Client: The target is an HTH luxR-type domain-containing protein from the Terrabacteria group: MLLAALESNSAQARRPPPEPLSPQEQRVMRLLVAGRSNAEIAGELVVSPNTVKTHVKNIYRKLAVATRDELRTAVRELNLR

The starting antibody Fv is: VH: QVQLQQSDAELVKPGASVKISCKASGYTRRRKSMHWVKQKPEQGLEWIGYIMLRSGITKYNEKFKGKATLTADKSSSTAYMQLNSLTSEDSAVYFCKMESWGYWGQGTTLTVSS VL: DIVMTQSQKFMSTSLGNRVSVTCKASQNVDDDFAWFQQKPGQSPKTLIYSTDTRVSGVPDRFTGSGSGTDFTLTINNVQSEDLAEYFCQQLNRSPYTFGGGTKLEIK

Structure prediction before any mutation:
């Protein structure tokens, strides 16, 4: 596979795969997409608000999004694949 | 390292249309959206909308629906903003920016003059 | 629309001082909040996202704090290159509105 990719030597840039979400990040992501506030997520998952904030930052970084609307769009794009 | 290069300044007459480009150089698969921002000297910054570069899916500020149309060419990593039916109120500097990081284009000045 | 209010339009300080730029949201925006710096004649630059996370390369004398509706950008040990306008933005709910800006002058 790597040799085939090198042999294609096309003008198109090679793209590394996205970082996976951890199981806890997946739970937070689903609640974000459902429209829950950080405080509501913290209460539901029985974690601190700072823990939720850390997960939100990591989700946004890993999916290359900056907003909840972009997050919802990115989740739909992944489902369309 | 991503860099954003916007098209040159435009001087146009009222009623015309303009298409501003924003080309991203430096590759990362994690860069998925391009945001557009309008800046007028006395009115500050206004968010216009974003486009997801890979899918072409857009989100607009309702204020700019009908005024702005966002498109993208994912093969060249270039986003476009078309502004229609220009008036003097559209005279501004327009920026593209990629996600929440510090990647802003240099700005494109649009002057709409009779 | 969520209104972002920067109540101080102008601020003046001296080199080495500490200043705080404030921004209030008309409703809860969680931590979906950013600070930008725009120096005269330049495009904006993101300083801080997610309320308190500095963009790589931003000096650690810039700090962000707050949550929900009340947010603060603190600049410690103000330098001459900090002469700029500072804007806040909420990223919680479309349209992603900006504050009106705070111009910082260095005496």
């Amino acid at each position: 596979m790597l040799l085939a990719a090198l042999e294609s030597n096309s003008a198109q840039a090679r793209r590394p795969p996205p970082e996976p979400l951890s199981p806890q990040e997946q739970r937070v992501m689903r609640l974000l997409v459902a429209g829950r506030s950080n405080a509501e997520i913290a209460g539901e998952l029985v974690v601190s608000p700072n823990t939720v904030k850390t997960h939100v930052k990591n989700i946004y970084r890993k999916l290359a999004v900056a907003t909840r609307d972009e997050l919802r769009t990115a989740v739909r794009e992944l489902n369309l694949r | 390292q991503v860099q954003l290069q916007q098209s040159d300044a435009e001087l146009v007459k009222p009623g015309a249309s303009v298409k501003i480009s924003c080309k991203a150089s430096g590759y990362t698969r994690r860069r998925k959206s391009m945001h557009w921002v309008k800046q007028k000297p006395e009115q500050g910054l206004e968010w216009i909308g974003y486009i997801m570069l890979r899918s072409g899916i857009t989100k607009y500020n309702e204020k700019f629906k009908g005024k702005a149309t966002l498109t993208a060419d994912k093969s060249s990593s270039t986003a476009y903003m078309q502004l229609n039916s220009l008036t003097s109120e559209d005279s501004a500097v327009y920026f593209c920016k990629m996600e929440s990081w510090g990647y802003w284009g240099q700005g494109t000045t649009l002057t709409v003059s009779s | 629309d969520i209104v972002m209010t920067q109540s101080q339009k102008f601020m003046s300080t001296s080199l080495g001082n500490r200043v705080s730029v404030t921004c209030k949201a008309s409703q809860n925006v969680d931590d979906d909040f950013a600070w930008f710096q725009q120096k005269p004649g330049q495009s904006p630059k993101t300083l801080i996202y997610s309320t308190d996370t500095r963009v790589s390369g931003v000096p650690d004398r810039f700090t962000g704090s707050g949550s929900g509706t009340d947010f603060t950008l603190t600049i410690n040990n103000v330098q001459s290159e900090d002469l700029a306008e500072y804007f806040c933005q909420q990223l919680n709910r479309s349209p992603y509105t900006f504050g009106g800006g705070t111009k910082l002058e260095i005496k």

Consultant: All structures and binding effects here are computed predictions, not measurements.

Client: Numbering each chain sequentially, with target residues unprefixed, I start with L:Y96F. The CDR-L3 tyrosine rests on T67 and hydrogen-bonds to T67 and D69. Does predicted binding go down?

Consultant: Yes, it drops. Phenylalanine lies against both residues but has no hydroxyl for hydrogen bonding, which probably explains the loss. The starting design remains the parent sequence.

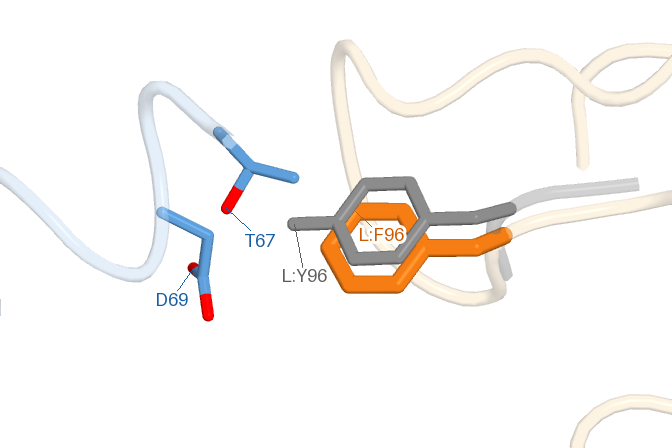
L:Y96F beside target T67 and D69, with the old side chain gray, the new one orange and the target's residues blue. Here and below, any dashes link polar atoms that lie close in one sampled model; some don't hold up in repeat predictions, and the text doesn't count them.

Client: H:K32, in CDR-H1, only grazes L63 and A64. Say whether H:K32H hurts or helps in the model.

Consultant: It helps, and joins the parent sequence. The histidine makes no steady target contact, and L:Y96 loses its hydrogen bond to T67, so the contacts don't explain the gain.

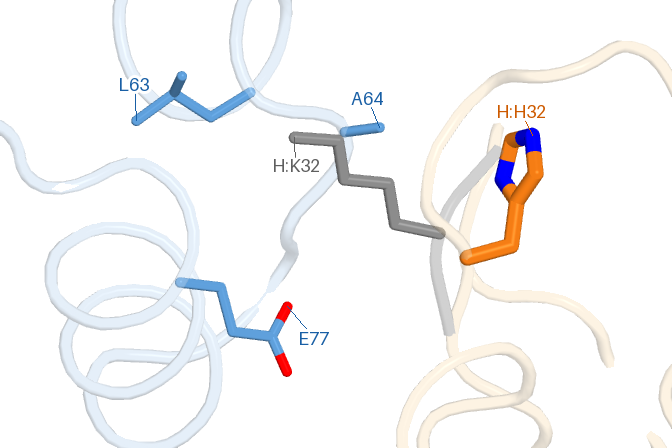
H:K32H with target L63, A64 and E77.

Client: Next door, H:R31 forms a salt bridge with E77. What is the predicted impact of H:R31D?

Consultant: Binding strength decreases sharply. Aspartate sits against T73, with its negative charge near E77. The binder shifts, losing the hydrogen bonds from H:H35 to E70 and H:S55 to E77, though others form. Turning attraction into repulsion probably contributes.

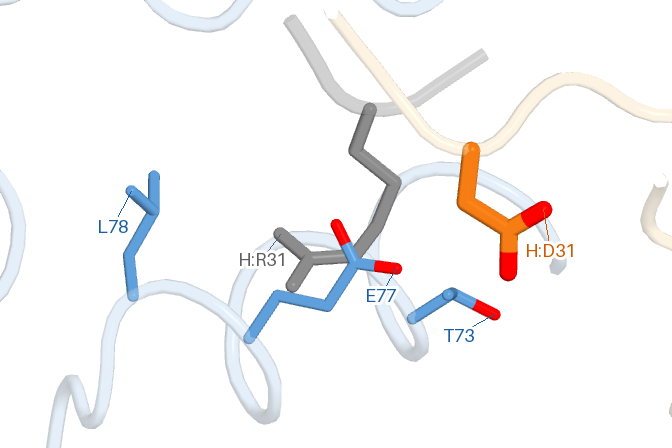
H:R31D with target T73, E77 and L78.

Client: If that arginine's place opposite E77 goes to lysine instead, H:R31K, is the binder expected to attach better?

Consultant: No, about as before, so arginine stays. Lysine loses the salt bridge and lies near the positive R15. That suggests the bridge itself is dispensable, and a long, positive side chain is enough here.

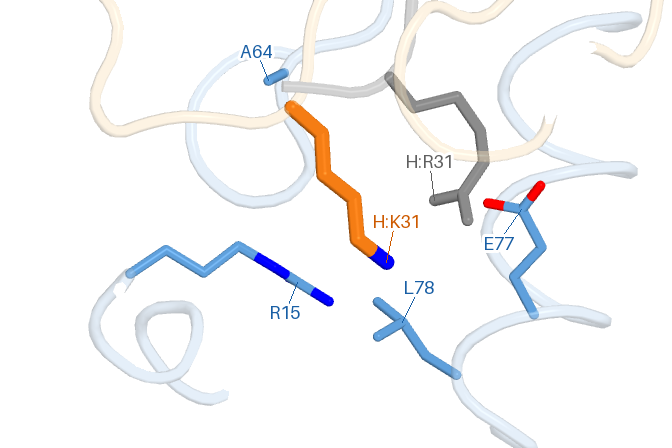
H:R31K with target R15, A64, E77 and L78.

Client: In CDR-L1, L:D31 hydrogen-bonds to N38 and lies against K53, forming a salt bridge. Can L:D31E be regarded as beneficial in the predictions?

Consultant: No, it is detrimental. Glutamate keeps the N38 bond and still touches K53, but the salt bridge goes. The charge is unchanged, so the extra carbon probably makes for a poorer fit.

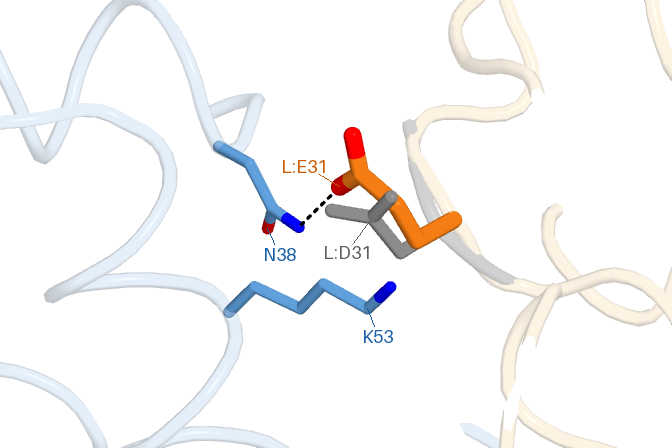
L:D31E with target N38 and K53.

Client: H:R30, in CDR-H1, has no steady target contact in the parent sequence. If I introduce H:R30T, does computed binding go down?

Consultant: No, it goes up, and the parent sequence now carries H:R30T/H:K32H. Threonine only brushes R15, while H:H32 settles against A64. Shedding a long, unpartnered positive side chain may help the loop seat itself. L:D31 loses its salt bridge to K53, so that bridge is apparently not essential either.

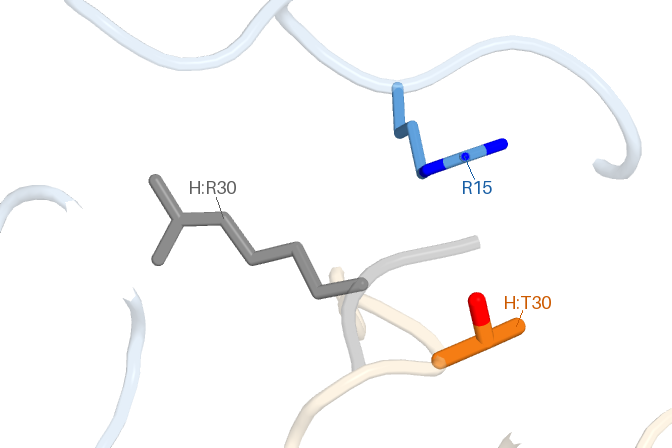
H:R30T with target R15.

Client: In CDR-H2, H:S55 hydrogen-bonds to E77. Is H:S55Y predicted to hurt or help?

Consultant: It hurts badly. Tyrosine reaches target L6, L63 and L78 and hydrogen-bonds to the L63 backbone, but in a shifted pose. The E77 bond goes, as does the packing of H:S33 on E70 and H:Y50 on D69. The ring seems too large for the original arrangement.

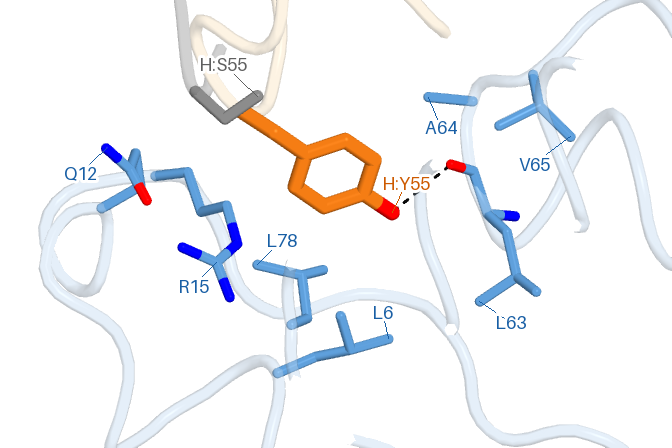
H:S55Y, with the old binder overlaid on the new pose, among target L6, Q12, R15, L63, A64, V65 and L78.

Client: L:N28, in CDR-L1, makes only glancing contact with S37. Identify the expected impact of L:N28Y.

Consultant: Binding strength is essentially unaffected, and the swap is not kept. Tyrosine just skims A39, and L:D31 loses its hydrogen bond to N38. This position is probably too peripheral for a ring to add much.

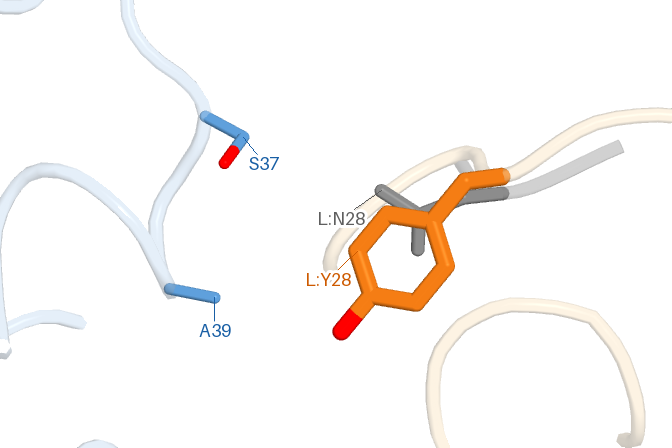
L:N28Y with target S37 and A39.

Client: L:N92, in CDR-L3, scarcely reaches R68. After L:N92D, does the modelled binder attach better?

Consultant: No, it attaches far less well. Aspartate does form a salt bridge with R68, but heavy-chain packing on A64, E70 and T73 is partly lost. R68 already pairs with L:D30 and L:D32, so a third acid may add little while disturbing the fit elsewhere.

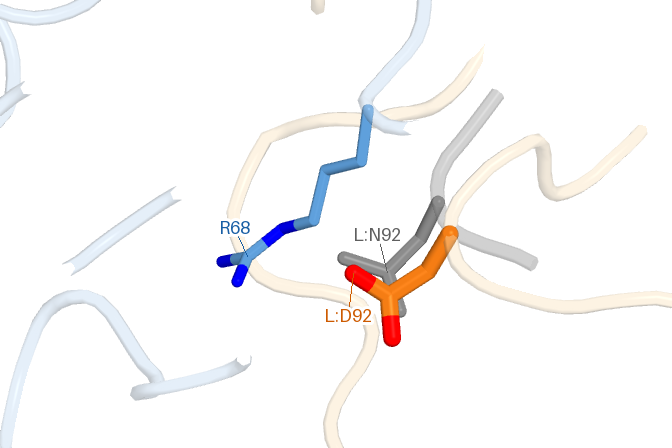
L:N92D with target R68.

Client: In the current parent sequence, H:R31 rests against P18. Would the model call H:R31D beneficial in this setting?

Consultant: No, it is strongly detrimental again. Aspartate hardly reaches A64, H:M52 leaves T73, and H:S55 loses its bond to E77. New light-chain salt bridges to K53 and K57 don't compensate. With lysine tolerated earlier, this position seems to need length, positive charge or both.

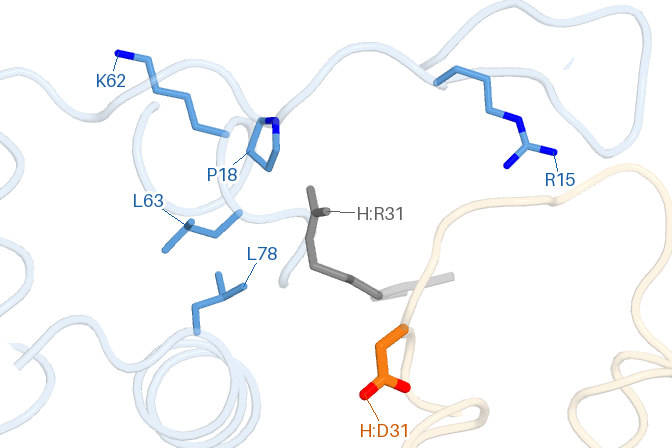
H:R31D with target R15, P18, K62, L63 and L78.

Client: L:D30, in CDR-L1, nestles against S37 and N38, hydrogen-bonds to the N38 backbone and forms a salt bridge with R68. Does L:D30S lower predicted binding?

Consultant: Yes, it drops. Serine keeps the S37 contact and the backbone bond, but offers R68 only a neutral hydrogen bond. H:K59 also loses its salt bridge to D69. The negative charge facing R68 probably matters.

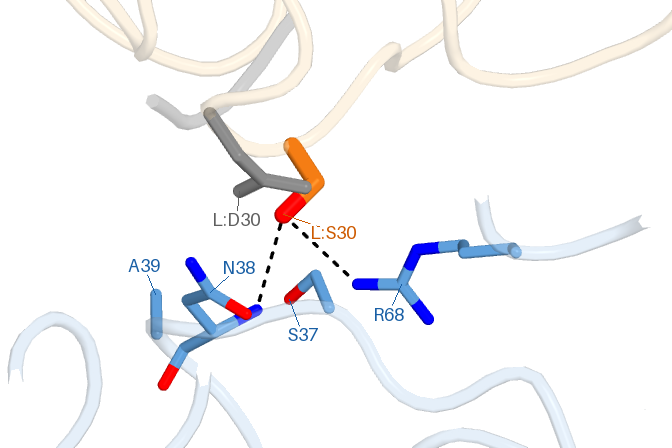
L:D30S with target S37, N38, A39 and R68.

Client: Take the same aspartate, with its links to S37, N38 and R68. Does L:D30W hurt or help in the predictions?

Consultant: It hurts severely. The model finds no reliable placement for the binder, so there are no new contacts to trust. Tryptophan removes the charge, as serine does, and presumably also crowds a snug polar site.

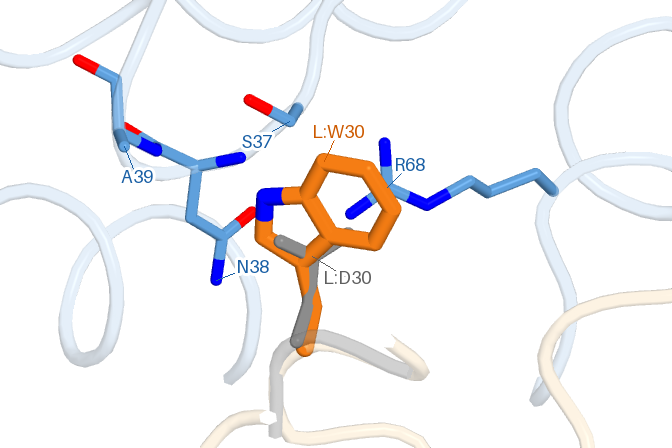
L:D30W, overlaid on the earlier design's pose, with target S37, N38, A39 and R68.

Client: H:Y50, in CDR-H2, lies across D69 and E70. What is the computed impact of H:Y50R?

Consultant: Binding strength decreases greatly. Arginine forms a salt bridge with D69, but the ring's packing is gone, and so is that of H:H32 on A64 and H:S33 on E70. A flat ring appears to suit this acidic patch better than a flexible opposite charge.

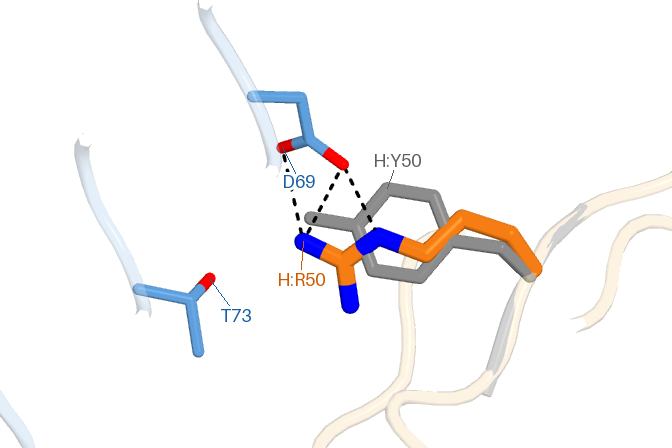
H:Y50R, with the old binder overlaid on the new pose, beside target D69 and T73.

Client: H:I57, also in CDR-H2, leans on T73. Is attachment expected to improve after H:I57Y?

Consultant: No, it attaches less well. Tyrosine still meets T73, and contacts with E77 and K53 are even gained elsewhere, so the contacts give no clear reason. The compact isoleucine may simply fit better.

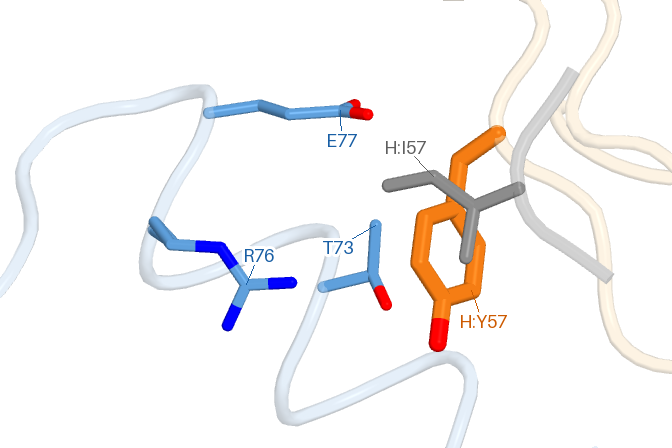
H:I57Y with target T73, R76 and E77.

Client: L:L91, in CDR-L3, sits against T67. Is L:L91T predicted to benefit engagement?

Consultant: No, it is detrimental. Threonine still touches T67, but the binder shifts. Leucine's larger, nonpolar side chain probably fills the space that holds this loop in position against the target.

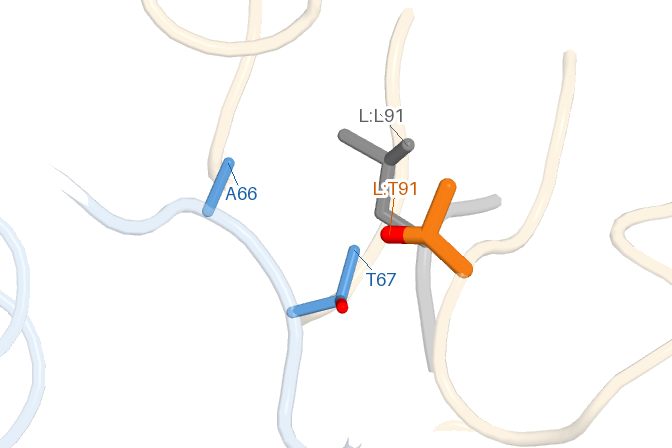
L:L91T with target A66 and T67.

Client: Back at the tyrosine covering D69 and E70, if I introduce H:Y50E, does modelled binding go down?

Consultant: Yes, it drops steeply. Glutamate puts a negative charge beside both acids. Despite some new contacts, H:H35 loses its bond to E70, H:S55 its bond to E77, and H:I57 its contact with T73. Repulsion likely contributes, but since arginine also does poorly, losing the ring may be the common cause.

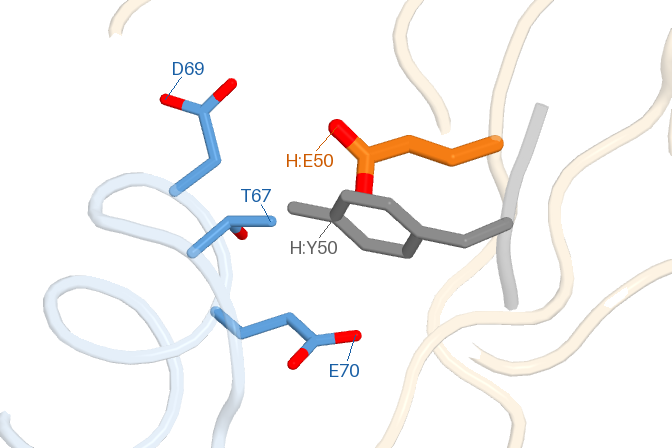
H:Y50E with target T67, D69 and E70.

Client: Which design comes out best overall?

Consultant: The one carrying H:R30T/H:K32H. It is predicted to bind better than the start, with a confidently modelled interface.

Its sequence is: VH: QVQLQQSDAELVKPGASVKISCKASGYTRTRHSMHWVKQKPEQGLEWIGYIMLRSGITKYNEKFKGKATLTADKSSSTAYMQLNSLTSEDSAVYFCKMESWGYWGQGTTLTVSS VL: DIVMTQSQKFMSTSLGNRVSVTCKASQNVDDDFAWFQQKPGQSPKTLIYSTDTRVSGVPDRFTGSGSGTDFTLTINNVQSEDLAEYFCQQLNRSPYTFGGGTKLEIK

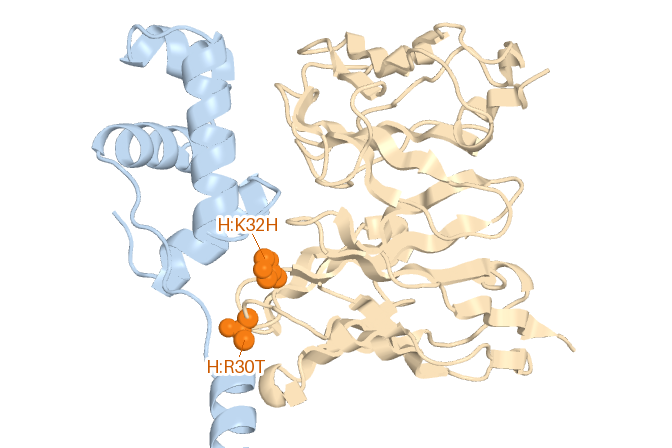
The whole final complex, with the target pale blue, the binder pale orange and the side chains that differ from the start as orange spheres.

Client: So what does this target want from a binder?

Consultant: The predictions favor small polar side chains and close packing against the helical stretch holding D69, E70, T73 and E77. H:S33 and H:H35 hydrogen-bond to E70, and H:S55 to E77. The H:Y50 ring covers D69 and E70, H:M52 and H:I57 meet T73, and H:K59 pairs with D69. Of these, only positions 50, 55 and 57 are tested by swaps, and each prefers its original residue.

The target's basic residues are met by light-chain aspartates: L:D30 and L:D32 at R68, and L:D31 and L:D52 at K53. Around T67, the predictions favor leucine at L:91 and tyrosine at L:96, whose hydroxyl bonds to D69. In CDR-H1, they favor threonine at H:30 and histidine at H:32 over the original basic residues, while H:31 does best long and positive.

They argue against acids at H:31, H:50 and L:92, against bulky rings at H:55, H:57 and L:D30's position, and against lengthening L:D31 or neutralizing L:D30. A new salt bridge is no guarantee of better predicted binding: both H:Y50R and L:N92D gain one, lose packing elsewhere and fare far worse.